# Mutations at an antibody interface with a Panacea domain

Target, a bacterial antitoxin SocA-like Panacea domain-containing protein: MATVFDVADYILHQKGEMTAMKLQKLVYYSQAWGLVWDEAPLFDAKIEAWANGPVVPLLFQAHQGEYVVSREPRGDRNNLSDEQRETIDAVLAHYGDKAAAWLSDLTHREDPWRDARHGLADGERGNREITHASMAEFYGNL

Starting antibody Fv: VH: EVQLQQSGAELVKPGASVKLSCTASGFNVAYQTMHWVKQRPEQGLEWIGRILAFLGLKKYDPKFQGKATITADTSSNTAYLQLSSLTSEDTAVYYCARIGSKNYWGQGTTLTVSS VL: DIVLTQSQKFMSTSVGDRVSVTCKASQNVGSYFAWYQQKPGQSPKALIYSATTRHSGVPDRFTGSGSGTDFTLTISNVQSEDLAEYFCQQFGSSVYTFGGGTKLEIK

Predicted structure:
Amino acid sequence: MATVFDVADYILHQKGEMTAMKLQKLVYYSQAWGLVWDEAPLFDAKIEAWANGPVVPLLFQAHQGEYVVSREPRGDRNNLSDEQRETIDAVLAHYGDKAAAWLSDLTHREDPWRDARHGLADGERGNREITHASMAEFYGNL
Amino acid sequence: EVQLQQSGAELVKPGASVKLSCTASGFNVAYQTMHWVKQRPEQGLEWIGRILAFLGLKKYDPKFQGKATITADTSSNTAYLQLSSLTSEDTAVYYCARIGSKNYWGQGTTLTVSS
Amino acid sequence: DIVLTQSQKFMSTSVGDRVSVTCKASQNVGSYFAWYQQKPGQSPKALIYSATTRHSGVPDRFTGSGSGTDFTLTISNVQSEDLAEYFCQQFGSSVYTFGGGTKLEIK
């Protein structure tokens, strides 16, 4: 099983330097479409529904204090299979040129984030998990 | 209501190519993984491949690489299966399908390859 | 490719009986497994996905069990309309495969 750090390393290798927030969203969509196309998770690290969109807390902790990231030395992109890289490349071709805010706003209109935010006010702090099941259901039935 | 409507029966000569169609209603082909399956009497069901047009992703069983080409036209909400260099082994019923927790199959298209 | 083997090609039973259709995978597929019914002259119809979950509208007399390599479809209280061929299918790899089928005959 690859780690979220392996995925992050690959994304940064393919797209170069970006904000930590943008990287979080690209990691999220890579997992979402991996669950649909590859029918398996790319990584096991939990994704939570934070106020500004889906976040992998493990990855957030690793990038704390960094607005922009260019490298992810905790990962090794060679741990990804050719099929996993193909899926991530397709995600990057579709989402990779969108602004972080655009991606964040998109996630706010989609059921996985919204359902994990049930009962919370806009901007209220929350950390409920966005499950593999909720992601697979939503993105597999657009 | 979800439906997959496949094109009509085809009679073609060996060596030719054919393009079978599968038009969806009740969902958008672009965002769904669409599958093609071959069925011959006594051979059962053989998975050919799948497409997710939204992301430009395709996968084939290696046995069908070079034989089959799966495409989609999102403007007509239609998936296609093209089969090339036809032989008598390609005589079969071909199904398009959504496979997974939501599972829908077309009615099938009979292809006969005969000289 | 992962080979799915349905060792019984034909089975015969009576209305009210319980039958089990088995399928063995050549590699571990976890729970990425499904069962289909195909009645004469019809398209395949999905019965079970994720090894044990019934699709909507499938009677509860159809039960899927197993994981990994050994899978079973059990039909309790068999009805005359259950005359069909039953196929297993795996999606534990990127290349999907089907079993060879088991034809169920009702006396």

The site comprised helical residues, including Trp33, Trp37, Glu83, Glu86, Ala90, His94 and Asn141, and the loop residues Glu39, Ala40, Pro41 and Leu142. Antibody residues are marked HC (heavy chain) or LC (light chain) and numbered sequentially along each chain; unmarked residues are the target's. Every structure and binding outcome here was computed, not measured. Each step was compared with the baseline, the best design up to that point.

## HC Tyr31 to Glu, Arg50 to Lys, Ile51 to Leu, Leu57 to Tyr

HC Tyr31 had packed on Leu142, and HC Leu57 on Trp37, Glu86 and Ala90. HC Arg50 lay against Trp37 and hydrogen-bonded to its backbone, while HC Ile51 grazed it. In this variant, the predicted interaction was greatly weakened. No reliable pose emerged, and the loss could not be assigned to one mutation.

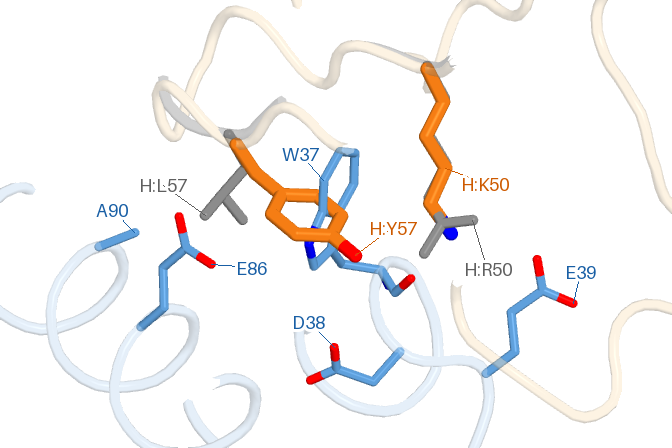
HC Leu57 to Tyr and Arg50 to Lys, overlaid on the baseline pose near Trp37 and Ala90, with old side chains gray, new ones orange and target residues blue. Throughout, dashed lines are the polar contacts of just the one model drawn; a bond that most other predictions lack is treated as absent in the text.

## HC Gln32 to Tyr, Leu52 to Lys

HC Gln32 had hydrogen-bonded to the Gly140 and Leu142 backbone, and HC Leu52 had packed on Trp33 and Trp37. Placed in the baseline, the pair shifted predicted binding very unfavorably. The pose became uncertain. Lost hydrogen bonds or a charge forced between tryptophans could have been responsible.

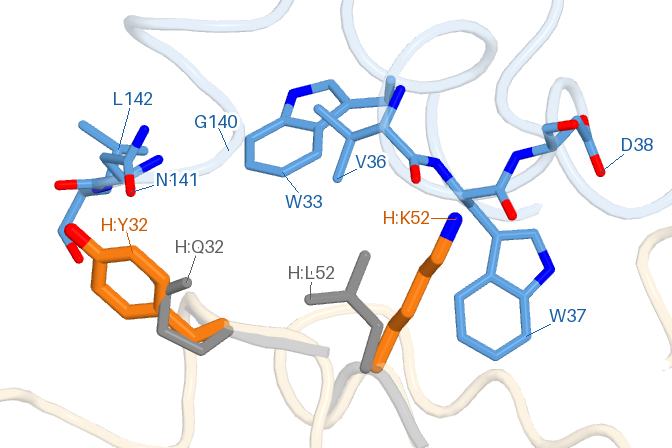
HC Gln32 to Tyr and Leu52 to Lys, overlaid on the baseline pose near Trp33, Trp37 and Gly140.

## HC Leu55 to Gln, Ser101 to Pro; LC Phe91 to Trp, Ser94 to Asn

HC Leu55 had rested on Trp33 and Ala90, and HC Ser101 had brushed Glu137. LC Phe91 packed on Glu39, and LC Ser94 hydrogen-bonded to Glu83. The model suggested far lower affinity and gave no dependable pose. A polar amide on a hydrophobic patch, or proline constraining CDR-H3, may have contributed.

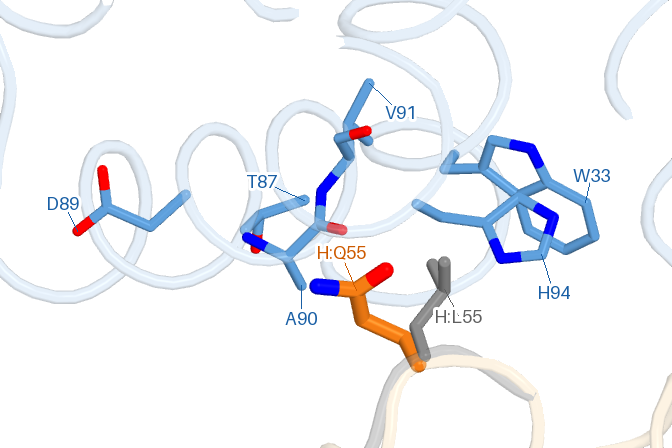
HC Leu55 to Gln, overlaid on the baseline pose near Trp33 and Ala90.

## HC Gln32 to Asn, Leu55 to Tyr, Lys102 to His; LC Tyr96 to Thr

HC Gln32 and LC Tyr96 had hydrogen-bonded to the C-terminal backbone and Glu39, respectively. HC Leu55 packed on Trp33 and Ala90, and HC Lys102 on Asn141. With these swaps, the antibody ended up a much weaker predicted binder. It had no trustworthy pose; the shorter side chains may have fallen short of their partners.

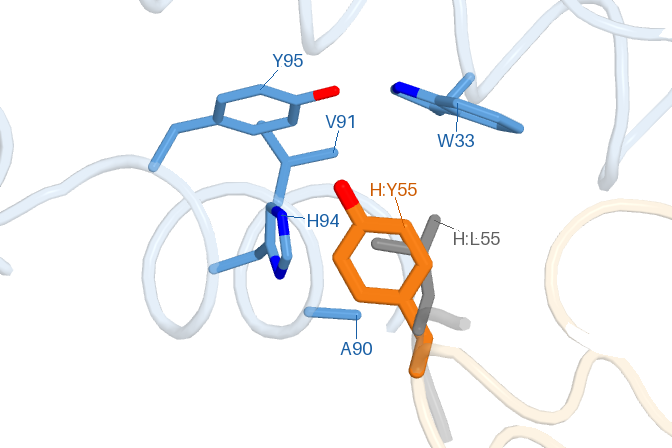
HC Leu55 to Tyr, overlaid on the baseline pose near Trp33, Ala90 and His94.

## HC Thr33 to Val; LC Tyr32 to Gly

HC Thr33 had packed on Trp37, while LC Tyr32 had only skimmed Glu39. The predicted interaction was strengthened, and this variant became the baseline. HC Val33 kept the Trp37 contact, and LC Gly32 made no lasting contact. Exchanging a hydroxyl for a methyl plausibly suited the indole ring, though neither mutation was tested alone.

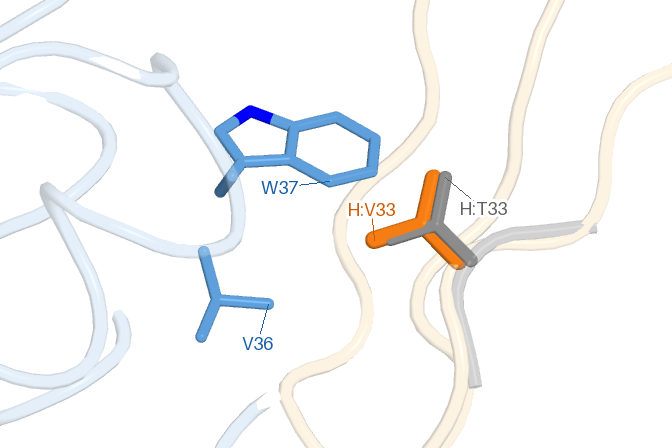
HC Thr33 to Val beside Val36 and Trp37.

## HC Arg50 to Tyr, Phe54 to Met, Leu55 to Ile, Leu57 to Ile

These CDR-H2 residues had together covered Trp33, Trp37, Glu86, Ala90 and His94. The set shifted modelled binding unfavorably. HC Tyr50 lost Trp37, HC Met54 traded Trp33 for Trp37, and HC Ile55 and Ile57 retained only Ala90 and Glu86, respectively. The pose moved, adding CDR-H1 contacts but breaking the HC Lys59 salt bridge to Glu83 and the HC Arg98 hydrogen bond to Asn141. Shape apparently mattered as well as hydrophobicity.

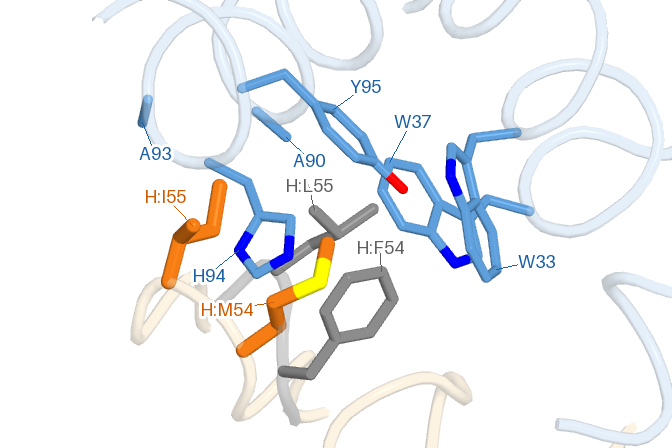
HC Leu55 to Ile and Phe54 to Met near Trp33, Ala90 and His94.

## HC Asn28 to Leu, Arg50 to Asp, Ile51 to Asp, Leu57 to Met

HC Asn28 and Ile51 had lightly touched Leu142 and Trp37, respectively. HC Arg50 and Leu57 packed on Trp37, the latter also on Glu86 and Ala90. The model put affinity far lower than before, with no settled pose. The new carboxylates probably suited this aromatic, acid-flanked surface poorly.

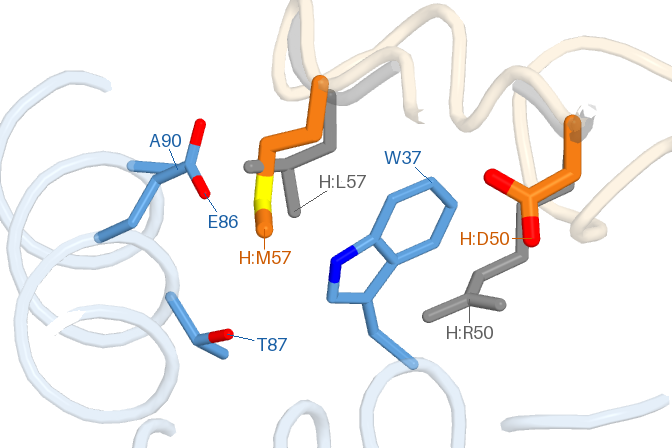
HC Leu57 to Met and Arg50 to Asp, overlaid on the baseline pose near Trp37 and Glu86.

## HC Leu57 to Tyr

HC Leu57 had spanned Trp37, Glu86 and Ala90. This swap alone produced a much weaker predicted binder, without a credible pose. The larger, rigid ring may have fitted poorly here, which could also help explain the first step.

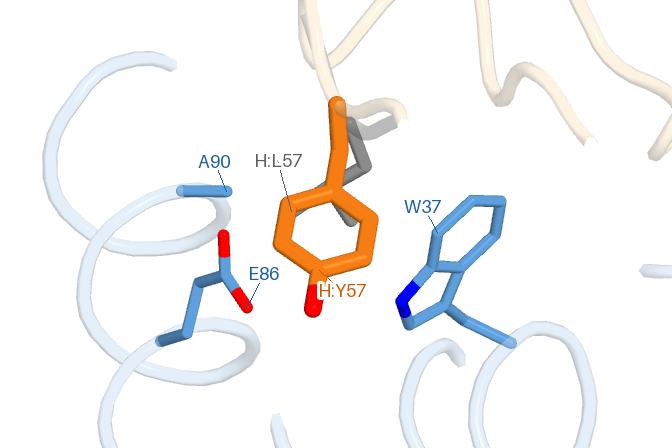
HC Leu57 to Tyr, overlaid on the baseline pose near Trp37, Glu86 and Ala90.

## HC Arg50 to Phe

HC Arg50 had lain against Trp37. In the Phe variant, the computed interaction was sharply weakened and the pose unresolved. Arginine can stack on tryptophan while donating hydrogen bonds, a combination that the replacements tried here probably could not reproduce.

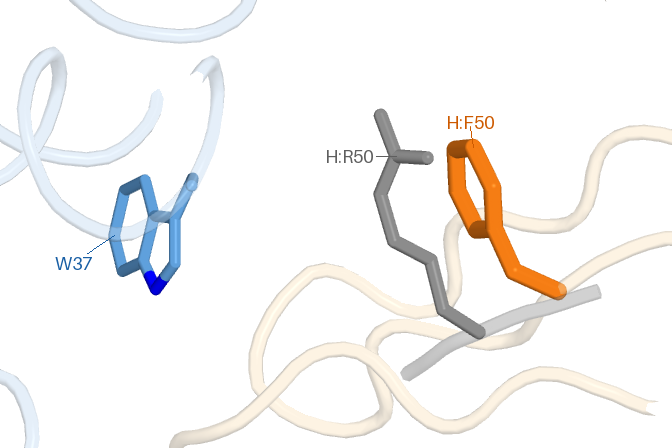
HC Arg50 to Phe beside Trp37.

## LC Phe91 to Met, Tyr96 to Ile

LC Phe91 now only grazed Glu39, to which LC Tyr96 hydrogen-bonded. The pair left predicted binding about where it was and was not kept. LC Met91 packed on Glu39, while LC Ile96 lost contact. Either the hydrogen bond mattered little or the new packing offset its loss.

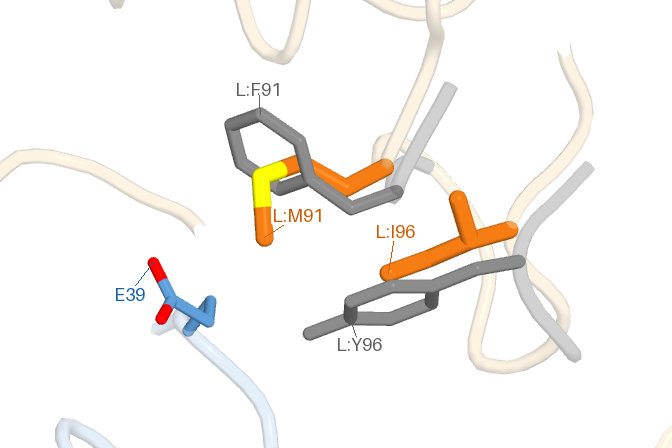
LC Phe91 to Met and Tyr96 to Ile near Glu39.

## HC Val33 to Leu, Arg50 to Ser, Leu52 to Ala, Leu55 to Tyr

HC Val33, Arg50 and Leu52 had surrounded Trp37. HC Leu52 and Leu55 packed on Trp33, the latter also on Ala90 and His94. The model suggested lower affinity. HC Leu33 kept Trp37, and HC Tyr55 packed broadly and hydrogen-bonded to Tyr95, but HC Ser50 lost Trp37 and HC Ala52 lost Trp33. The pose shifted, gaining CDR-H1 contacts while CDR-H3 released Asn141. The gains apparently did not repay the losses.

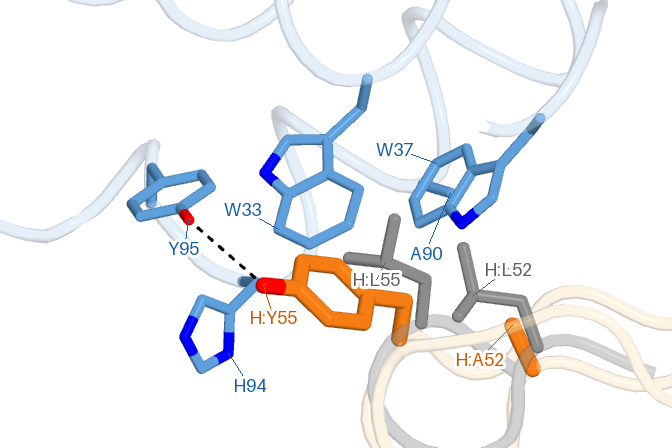
HC Leu55 to Tyr and Leu52 to Ala near Trp33, Trp37 and Tyr95.

## LC Gly32 to Tyr, Phe91 to Trp, Ser94 to Ala, Tyr96 to Phe

LC Gly32 had no stable contact, and LC Phe91 brushed Glu39. LC Ser94 and Tyr96 hydrogen-bonded to Glu83 and Glu39, respectively. With these swaps, the antibody became a stronger predicted binder and the new baseline.

The restored LC Tyr32 packed on Ala40, LC Trp91 packed on Glu39 and hydrogen-bonded to its backbone, and LC Ala94 rested on Glu83. LC Phe96 made no steady contact, while HC Arg98 gained a hydrogen bond to the Gly140 backbone. Better coverage of the loop may have outweighed the lost hydroxyls, although no mutation could be credited individually.

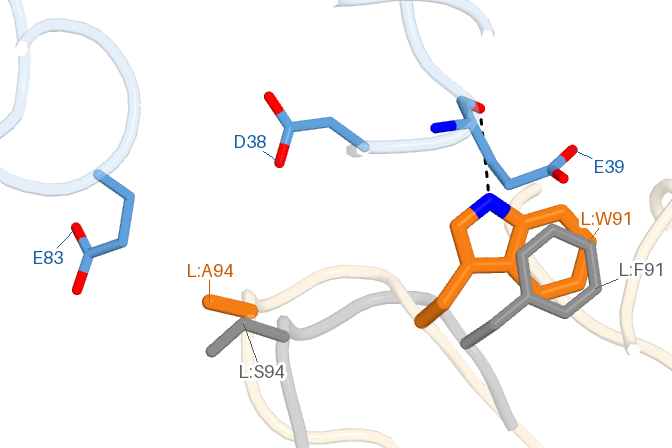
LC Phe91 to Trp and Ser94 to Ala near Glu39 and Glu83.

## HC Leu57 to Tyr; LC Tyr49 to Phe

HC Leu57 still packed on Trp37, Glu86 and Ala90; the framework residue LC Tyr49 had no persistent contact. The predicted interaction was greatly weakened. HC Tyr57 kept that packing and added a hydrogen bond to Glu86, and LC Phe49 stayed clear. These contacts did not explain the loss, but it echoed the result for HC Tyr57 alone.

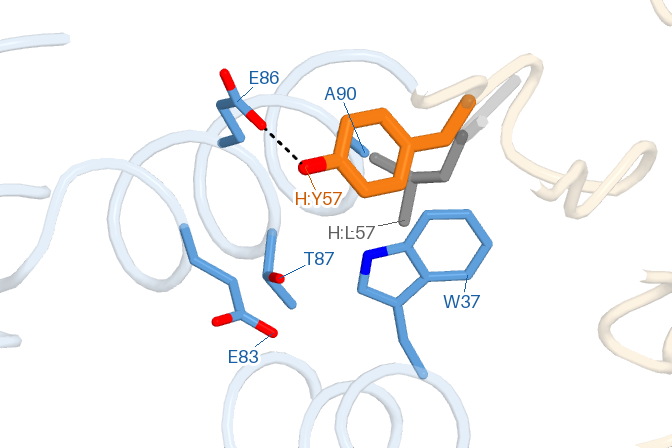
HC Leu57 to Tyr near Trp37, Glu86 and Ala90.

## LC Thr52 to Ser

LC Thr52, in CDR-L2, had made no steady contact. The mutation left modelled binding essentially unchanged and was not kept. Serine also stayed off the target, so the missing methyl probably mattered little.

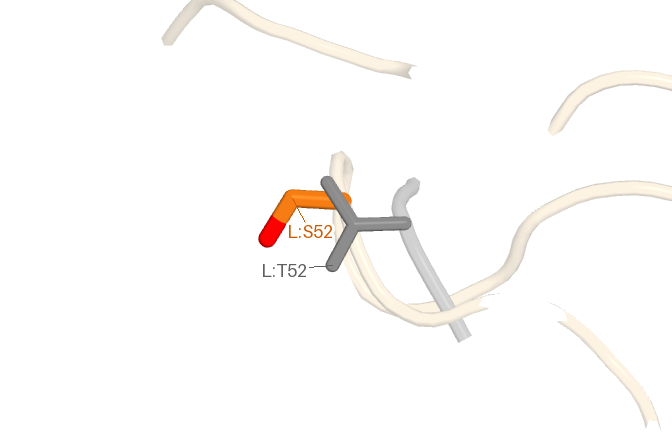
LC Thr52 to Ser, with no target residue near enough to draw.

## HC Ile99 to Arg

HC Ile99, in CDR-H3, had just reached Glu39. The model suggested higher affinity, and the mutation was kept. HC Arg99 packed on Glu39 and formed a salt bridge with it, and LC Phe96 now packed there too. A long, positive side chain likely complemented the carboxylate as isoleucine could not.

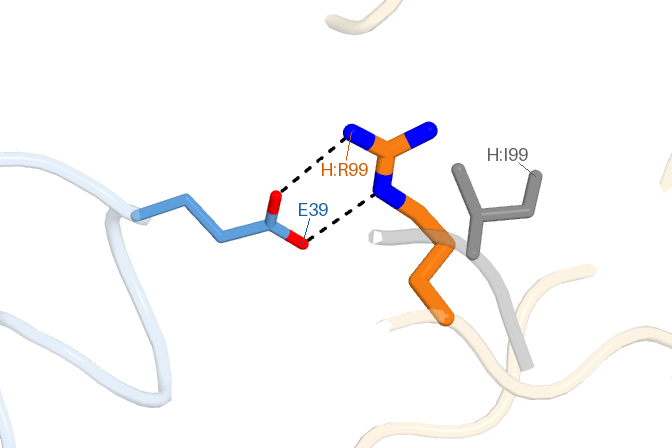
HC Ile99 to Arg beside Glu39.

## The resulting design

The best design overall carried HC Thr33 to Val and Ile99 to Arg, with LC Phe91 to Trp, Ser94 to Ala and Tyr96 to Phe. It was predicted to bind far better than the start, with a confidently modelled interface.

Final sequence: VH: EVQLQQSGAELVKPGASVKLSCTASGFNVAYQVMHWVKQRPEQGLEWIGRILAFLGLKKYDPKFQGKATITADTSSNTAYLQLSSLTSEDTAVYYCARRGSKNYWGQGTTLTVSS VL: DIVLTQSQKFMSTSVGDRVSVTCKASQNVGSYFAWYQQKPGQSPKALIYSATTRHSGVPDRFTGSGSGTDFTLTISNVQSEDLAEYFCQQWGSAVFTFGGGTKLEIK

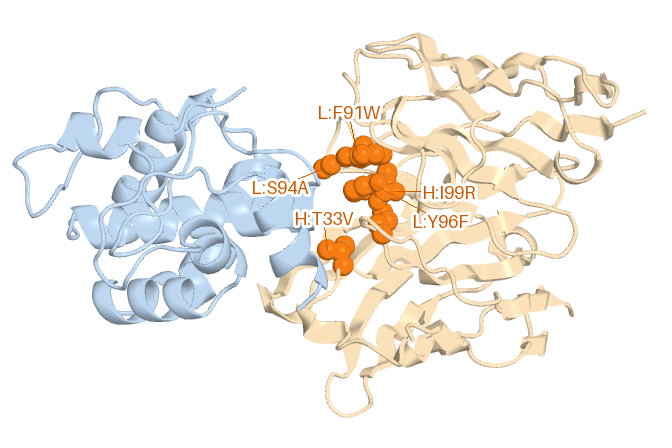
The final complex, with the target pale blue, the antibody pale orange and side chains that differ from the start as orange spheres.

## What the predictions favored

The predictions favored close hydrophobic packing over Trp33, Trp37, Ala90 and His94, supplied by HC Val33, Leu52, Phe54, Leu55 and Leu57, with HC Arg50 against Trp37. Around Glu39 and Ala40, they favored a positive charge at HC 99 and, as a group, aromatics at LC 32, 91 and 96. At Glu83, the best design kept the HC Lys59 salt bridge beside a small LC Ala94. Hydrogen-bond donors at HC Gln32 and Arg98 held the target's C-terminus, although their individual value was untested.

The clearest mutations to avoid were HC Leu57 to Tyr and HC Arg50 to Phe. Every variant that altered CDR-H2 was predicted to bind worse, including those that gained contacts, so the predictions favored preserving that loop and refining the residues around Glu39.